Side-chain swaps in an antibody Fv modelled against a DprA winged helix domain protein

The starting design was an antibody Fv that settled into no reliable position on its target, a DprA winged helix domain-containing protein from Nitrospirota, possibly represented here by a single domain. Every structure and binding outcome described below was computed, and none was measured.

Target sequence: MVPSPVSLESATLVRDLLSVRRSVTLEQLVALLPELTWNQVFTTVDELSRRGEILLFRRGFTYEVEWSAARPKTFFCVG

Starting design: VH: EVKLLESGPGLVAPSESLSITCTISGFSPSTNAVSWIRQPPGKGLEWLGVIYGRTSNEFNSLFKSRLSITRDNSKSQVFLEMDSLQTDDTAMYYCAKNDIDIDMAYWGQGTSVTVSS VL: EIVMTQSPKFMSTSIGDRVNITCKATQNVGNNLTWYQQKPGQSPQALIFLANRRKTGVPARFTGSGSGTDFTLTINNVKSEDLADYFCLQTSAAPDTFGSGTKLEIK

Co-folded model of the target and the binder:
Amino acid sequence: MVPSPVSLESATLVRDLLSVRRSVTLEQLVALLPELTWNQVFTTVDELSRRGEILLFRRGFTYEVEWSAARPKTFFCVG
Amino acid sequence: EVKLLESGPGLVAPSESLSITCTISGFSPSTNAVSWIRQPPGKGLEWLGVIYGRTSNEFNSLFKSRLSITRDNSKSQVFLEMDSLQTDDTAMYYCAKNDIDIDMAYWGQGTSVTVSS
Amino acid sequence: EIVMTQSPKFMSTSIGDRVNITCKATQNVGNNLTWYQQKPGQSPQALIFLANRRKTGVPARFTGSGSGTDFTLTINNVKSEDLADYFCLQTSAAPDTFGSGTKLEIK
């Protein structure tokens, strides 16, 4: 499934919550943002992770979302 | 420059309701979390809750049944409302905002609320 | 709820002394611990964030240490302007909880 574009409002809500709770599970994030659907939250988190603004960790069959304020804005890997 | 200023009724009778306004400059309440904290006279600080973004809230479970946090983004204001006040709700009430890594980095000056007949 | 036990409750000290104030959490809070100073008649002001990082503008004589459940604020070379209440805050899990506070008095 191709993710939908992230709205500015959705990204702002996720950033705002993570500025208060630096590490939450994806399930907790969905529960704390009832104005967003699960798909909107996941799409937002995926996009923010791609931008380097947050860290997304897989833990078994769930995800943990963590604030990444100190993450470098640009970075690349050489294999 | 981030500034927060609390404004409240000062004196409230027992069993009545409290409404406190946090007036904000230097950031938007629609895109930033605002926390509420109180400090009873001569005592420690109690976290009351936080409003996230546009509509999301978290409350201290001790107050959840009688507490409401709302906002009016056109006025850059956040509101704390508390029902069924008793004398032990007498306190200084603060609103606060995080900085990136610093929890509750910016505090208002506080507003004193006394619950007395 | 994570309870933050802070000690001592009161401390009377002399200019130039070293002061240690401790906070102990009932659950692991990682480094999600902030130390505040509240001078008489003022709002709290942050001193130390993420357990051991000094906020810009805070004198180097304030240091934070610890992680997990045991945290210490150290004030070296106490000065008269350090007369204040000090308290910790955990933000690892809601509800956010403050330590009970330490009143520092200068002889």

Residues were numbered sequentially along each chain, without an antibody numbering scheme. Antibody residues are marked heavy-chain or light-chain, and the rest belong to the target. A script chose the swaps, and each mutant was built on and compared with the current lead, the best design up to that point.

In predicted binding, heavy-chain D103G, in CDR-H3, was neither a gain nor a loss relative to the starting design. Neither version had a defined pose, so removing this acidic side chain was not enough to seat the antibody. The swap was dropped.

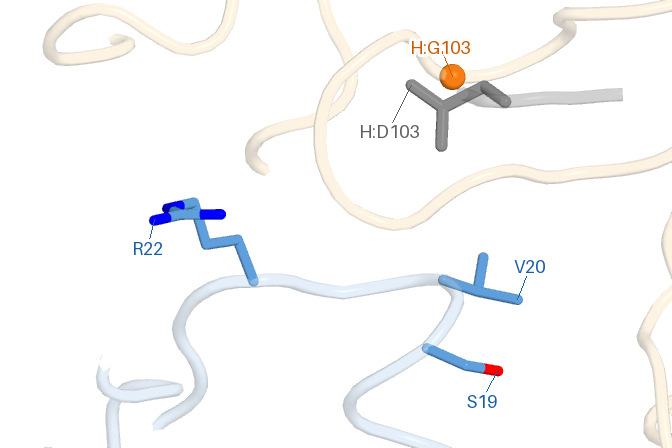
Heavy-chain D103G near target S19, V20 and R22, with the old side chain in gray, the new one in orange and target residues in blue. Only one of the repeated predictions is pictured each time, with dashes for its possible hydrogen bonds; the text goes by what most predictions agree on, which may be fewer bonds.

Modelled binding under heavy-chain D101G + light-chain G30K was improved, and a defined pose emerged. The backbone of heavy-chain G101, in CDR-H3, hydrogen-bonded to target R22, while light-chain K30, in CDR-L1, only grazed S23. Glycine may have let the loop approach more closely, although the swaps were not tested apart. This mutant became the current lead.

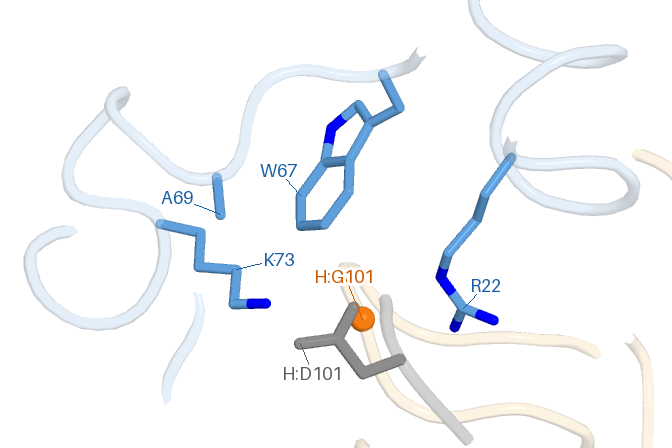
Heavy-chain D101G with target R22, W67, A69 and K73.

The computed binding call for heavy-chain T55R + I100P was a loss. In the lead, heavy-chain T55 of CDR-H2 lightly touched the target loop at P34 and E35, and heavy-chain I100 of CDR-H3 rested against W67. The mutant had no dependable pose. Arginine may have been too bulky, or proline may have bent CDR-H3 and spoiled a hydrophobic contact with the tryptophan. Neither swap was kept.

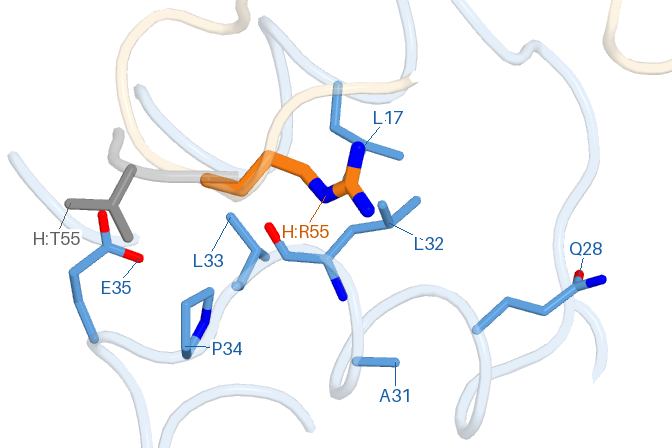
Heavy-chain T55R laid onto the lead's pose, with target L17, Q28 and A31 to E35.

Heavy-chain T55R + N98L was set against the current lead, and its predicted binding was found to be inferior. Heavy-chain N98, in CDR-H3, had hydrogen-bonded to the backbone of target S19, which a leucine side chain cannot do. The pose again became uncertain, and the pair was discarded. Both mutants carrying heavy-chain T55R had lost ground despite the nearby acidic E35, but neither isolated that swap.

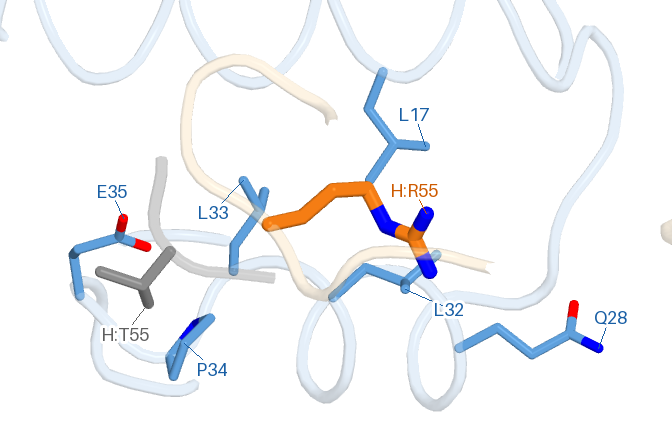
Heavy-chain T55R laid onto the lead's pose, with target L17, Q28 and L32 to E35.

The heavy-chain D103P + light-chain T91A mutant was expected to bind the target better. Heavy-chain position 103 traded a salt bridge with R22 for nonpolar packing on V20. In CDR-L3, light-chain T91 had hydrogen-bonded to R22, whereas the alanine bonded to R21 through its backbone. Elsewhere, heavy-chain T31 packed on E9, heavy-chain Y52 hydrogen-bonded to R21, and the heavy-chain G101 backbone bonded to S19 as heavy-chain N98 lost its bond there. The antibody appeared to have shifted along the helix ending at R21, plausibly gaining more in fit than it gave up in charge pairing. Both swaps entered the lead.

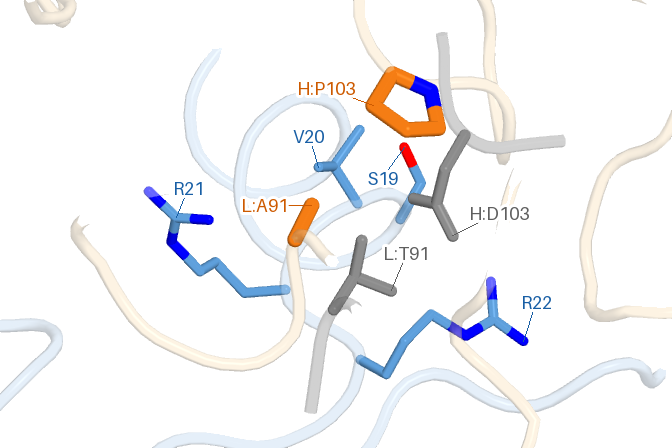
Light-chain T91A and heavy-chain D103P with target S19, V20, R21 and R22.

For predicted binding, heavy-chain T31Q + E58Y was a long step backward from the current lead. Heavy-chain T31 of CDR-H1 had lain against E9 and T12, and heavy-chain E58 of CDR-H2 had formed a salt bridge with R21 while packing on L32. Tyrosine could not supply that charge, and glutamine needed more room than threonine. Either might explain why no stable pose remained. The lead was unchanged.

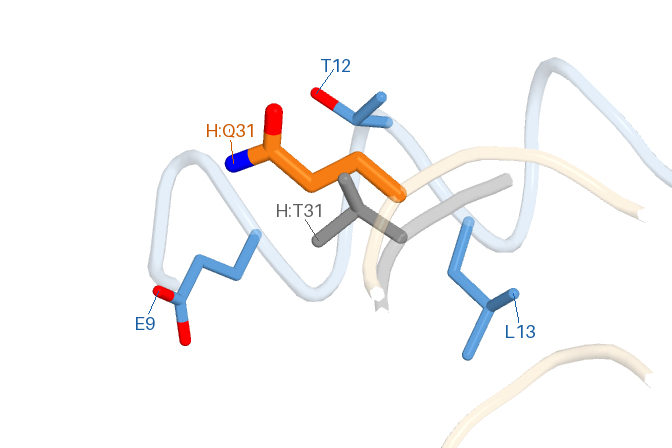
Heavy-chain T31Q laid onto the lead's pose, with target E9, T12 and L13.

Computed binding under heavy-chain N98L alone was severely impaired. The asparagine had packed on V20, and with leucine the antibody could no longer be placed with confidence. The contacts did not explain this, since leucine would ordinarily suit a valine neighbour. The swap was not adopted.

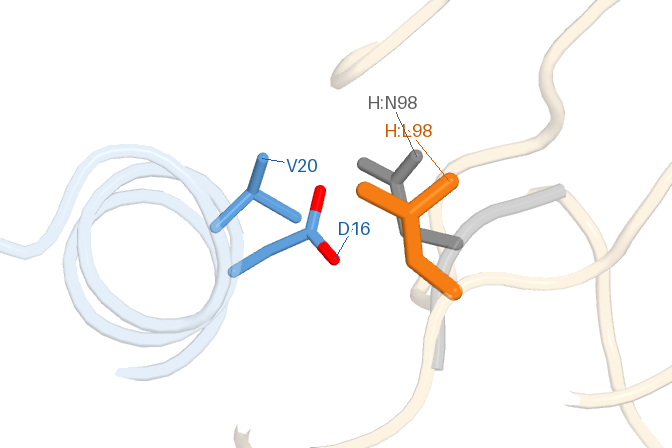
Heavy-chain N98L with target D16 and V20.

The predicted binding call for heavy-chain P103R + light-chain L50M was a large loss. Heavy-chain P103 had sat on V20, and light-chain L50, in CDR-L2, against R22. The mutant lacked a settled pose and was set aside. A long cationic side chain beside V20 and R21 seemed a poor match, though a contribution from the more flexible methionine could not be excluded.

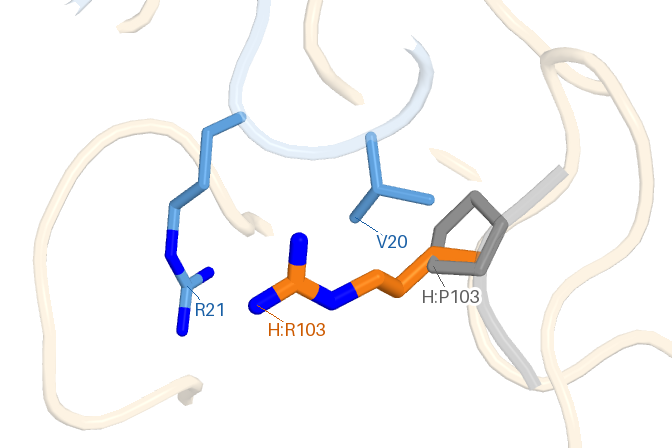
Heavy-chain P103R laid onto the lead's pose, with target V20 and R21.

When heavy-chain E58K + G101P was compared with the current lead, its modelled binding proved far inferior. Lysine put a positive charge where glutamate had paired with R21. Proline, which has no amide hydrogen and little backbone freedom, replaced a glycine whose backbone had bonded to S19. Either could have caused the loss of a defined pose, and neither was retained.

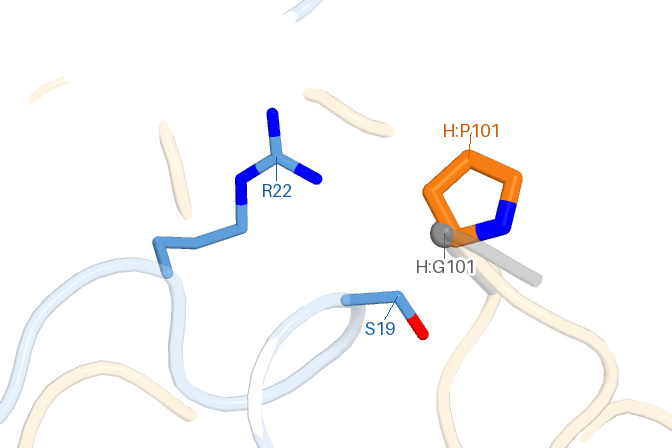
Heavy-chain G101P laid onto the lead's pose, with target S19 and R22.

The heavy-chain R54Y + light-chain N32T mutant was expected to bind much worse. Heavy-chain R54, in CDR-H2, had packed on E35 and bonded to it through the backbone. Light-chain N32, in CDR-L1, had hydrogen-bonded to the V20 backbone and lain against R22. Threonine may have been too short to keep that bond, or the tyrosine ring may have fitted poorly. No reliable pose survived, and the lead stood.

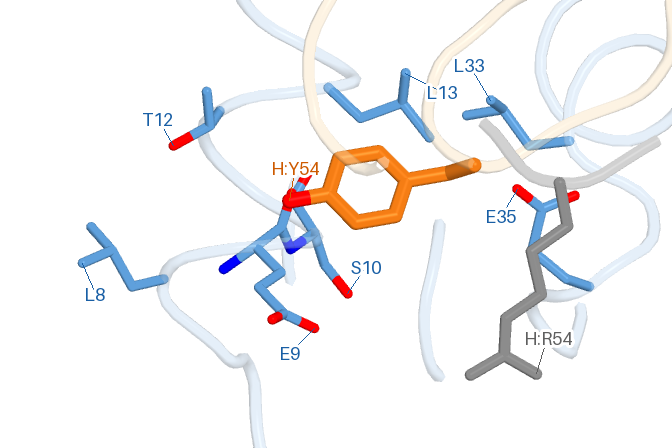
Heavy-chain R54Y laid onto the lead's pose, with target residues including L13, L33 and E35.

In computed binding, heavy-chain G53F fell far behind the current lead. This CDR-H2 glycine had only brushed L13 and E35, yet replacing it left the pose undefined. The position probably lacked room for a ring or required a backbone shape that favors glycine, which was therefore kept.

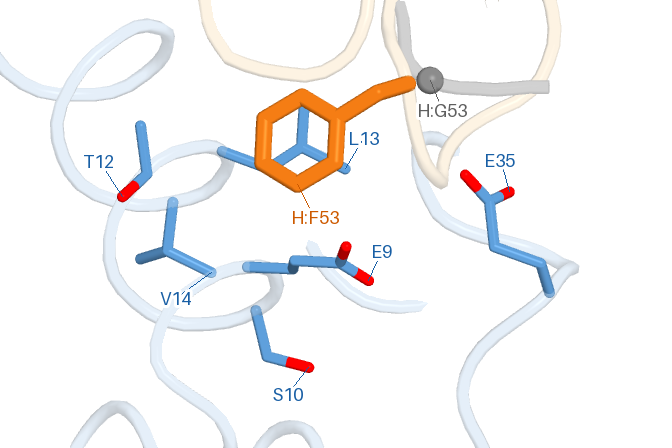
Heavy-chain G53F laid onto the lead's pose, with target E9, S10, T12, L13, V14 and E35.

Predicted binding under heavy-chain T31K + A33K was greatly impaired. In CDR-H1, heavy-chain T31 had packed on E9 and T12, and the heavy-chain A33 backbone had bonded to D16. Although lysines might have complemented these acidic residues, the mutant had no consistent pose and was dropped. Long side chains perhaps crowded a loop lying close against the helix.

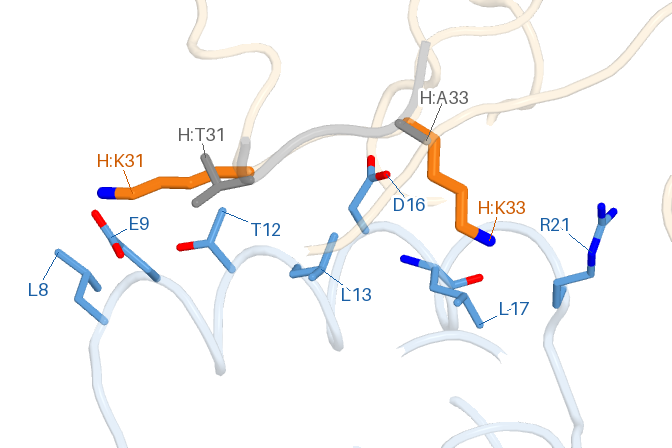
Heavy-chain A33K and T31K laid onto the lead's pose, with target residues including E9, T12, D16 and R21.

The modelled binding call for heavy-chain S30T + light-chain N31D was a gain. Heavy-chain position 30, in CDR-H1, skimmed L13 both before and after, and light-chain position 31, in CDR-L1, had no persistent contact in either form. The new contact was light-chain L50 packing on W67. The swapped residues' own contacts did not account for the result, though added negative charge may have suited the arginine-bearing target surface. Both swaps were carried forward.

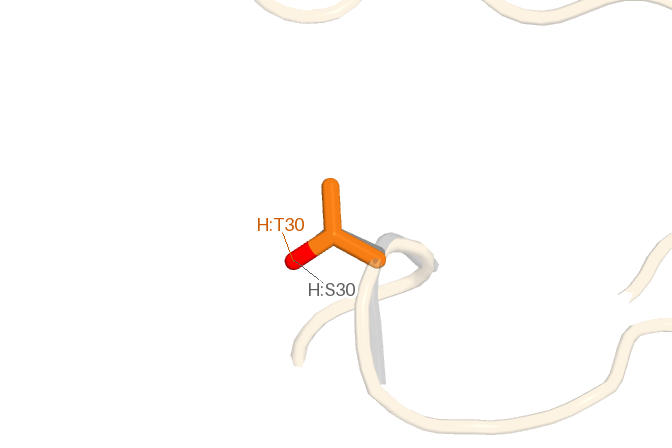
Heavy-chain S30T, with no target residue close enough to be drawn.

Heavy-chain N98L was set against this new lead, and its predicted binding was found to be superior. The asparagine had by now hydrogen-bonded to D16 as well as packing on V20, whereas leucine packed across D16, S19 and V20. Heavy-chain A33 and Y52 gained packing on D16, and the heavy-chain N32 backbone bonded to it. Heavy-chain T31 left E9 and T12, and heavy-chain Y52 lost its bond to R21. The same swap had been strongly unfavorable before heavy-chain S30T + light-chain N31D, so its value evidently depended on the background, perhaps through a subtle change in seating. It joined the lead.

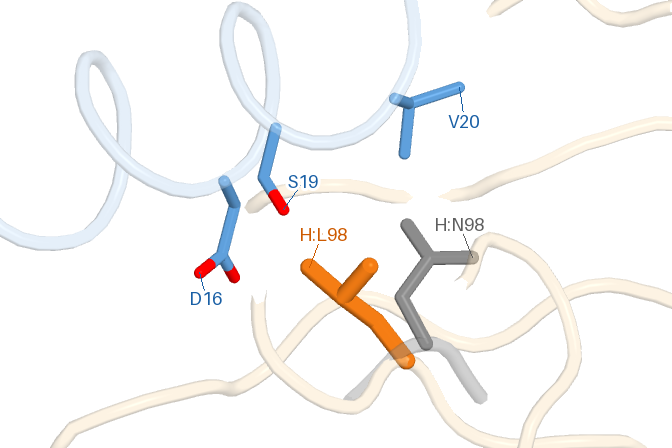
Heavy-chain N98L with target D16, S19 and V20.

The heavy-chain T30N + R54H mutant was expected to bind about the same as the current lead. Heavy-chain position 30 remained in glancing contact with T12, R15 and D16, and heavy-chain H54 kept the backbone bond to E35. A marginal contact and a main-chain bond would both plausibly tolerate such swaps. The lead was retained.

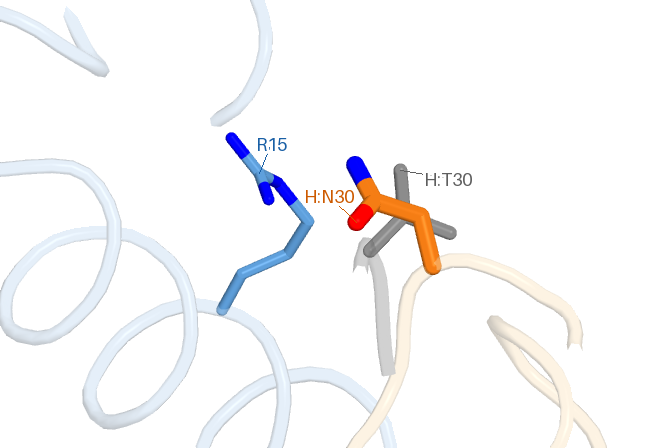
Heavy-chain T30N with target R15.

The best design overall thus carried heavy-chain S30T + N98L + D101G + D103P and light-chain G30K + N31D + T91A. It had a confidently modelled interface and was predicted to bind far better than the starting design.

Final design: VH: EVKLLESGPGLVAPSESLSITCTISGFSPTTNAVSWIRQPPGKGLEWLGVIYGRTSNEFNSLFKSRLSITRDNSKSQVFLEMDSLQTDDTAMYYCAKLDIGIPMAYWGQGTSVTVSS VL: EIVMTQSPKFMSTSIGDRVNITCKATQNVKDNLTWYQQKPGQSPQALIFLANRRKTGVPARFTGSGSGTDFTLTINNVKSEDLADYFCLQASAAPDTFGSGTKLEIK

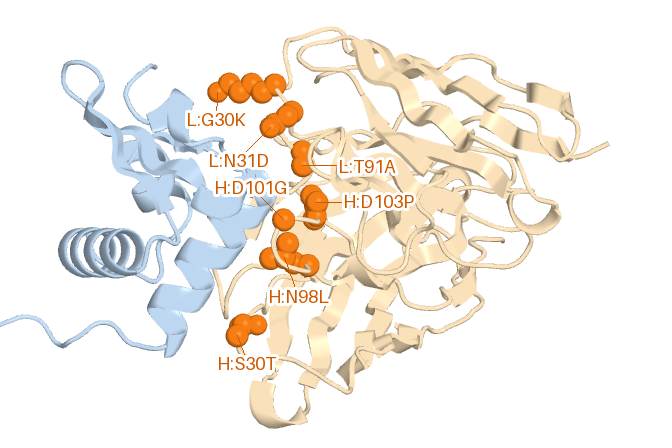
The final complex, with the target in pale blue, the antibody in pale orange and side chains differing from the start as orange spheres.

The predictions favored a binder lying close along the target helix from T12 to R21. Heavy-chain Y52 and, in the final background only, heavy-chain L98 supplied aromatic and aliphatic packing around D16 and V20. The backbones of heavy-chain N32, A33 and G101 and light-chain A91 bonded to D16, S19 and R21, while the amide of light-chain N32 reached the V20 backbone. Acidic side chains met the arginines, with heavy-chain E58 and light-chain D96 pairing with R21, and light-chain D31 ultimately pairing with R22. On one flank, hydrophobic heavy-chain I100 and light-chain L50 covered W67, and light-chain R53 bonded to the A69 backbone. On the other, heavy-chain residues 54 to 56 held E35 largely through backbone bonds.

The models also favored keeping compact residues at heavy-chain positions 31, 33, 53, 55 and 103, glycine at 101 and an acid at 58. They argued against bulk in the closely apposed loops, positive charge facing R21 and proline at heavy-chain 100 or 101. Of these cautions only the one at heavy-chain position 53 rested on an isolated swap, and the others were inferred from pairs.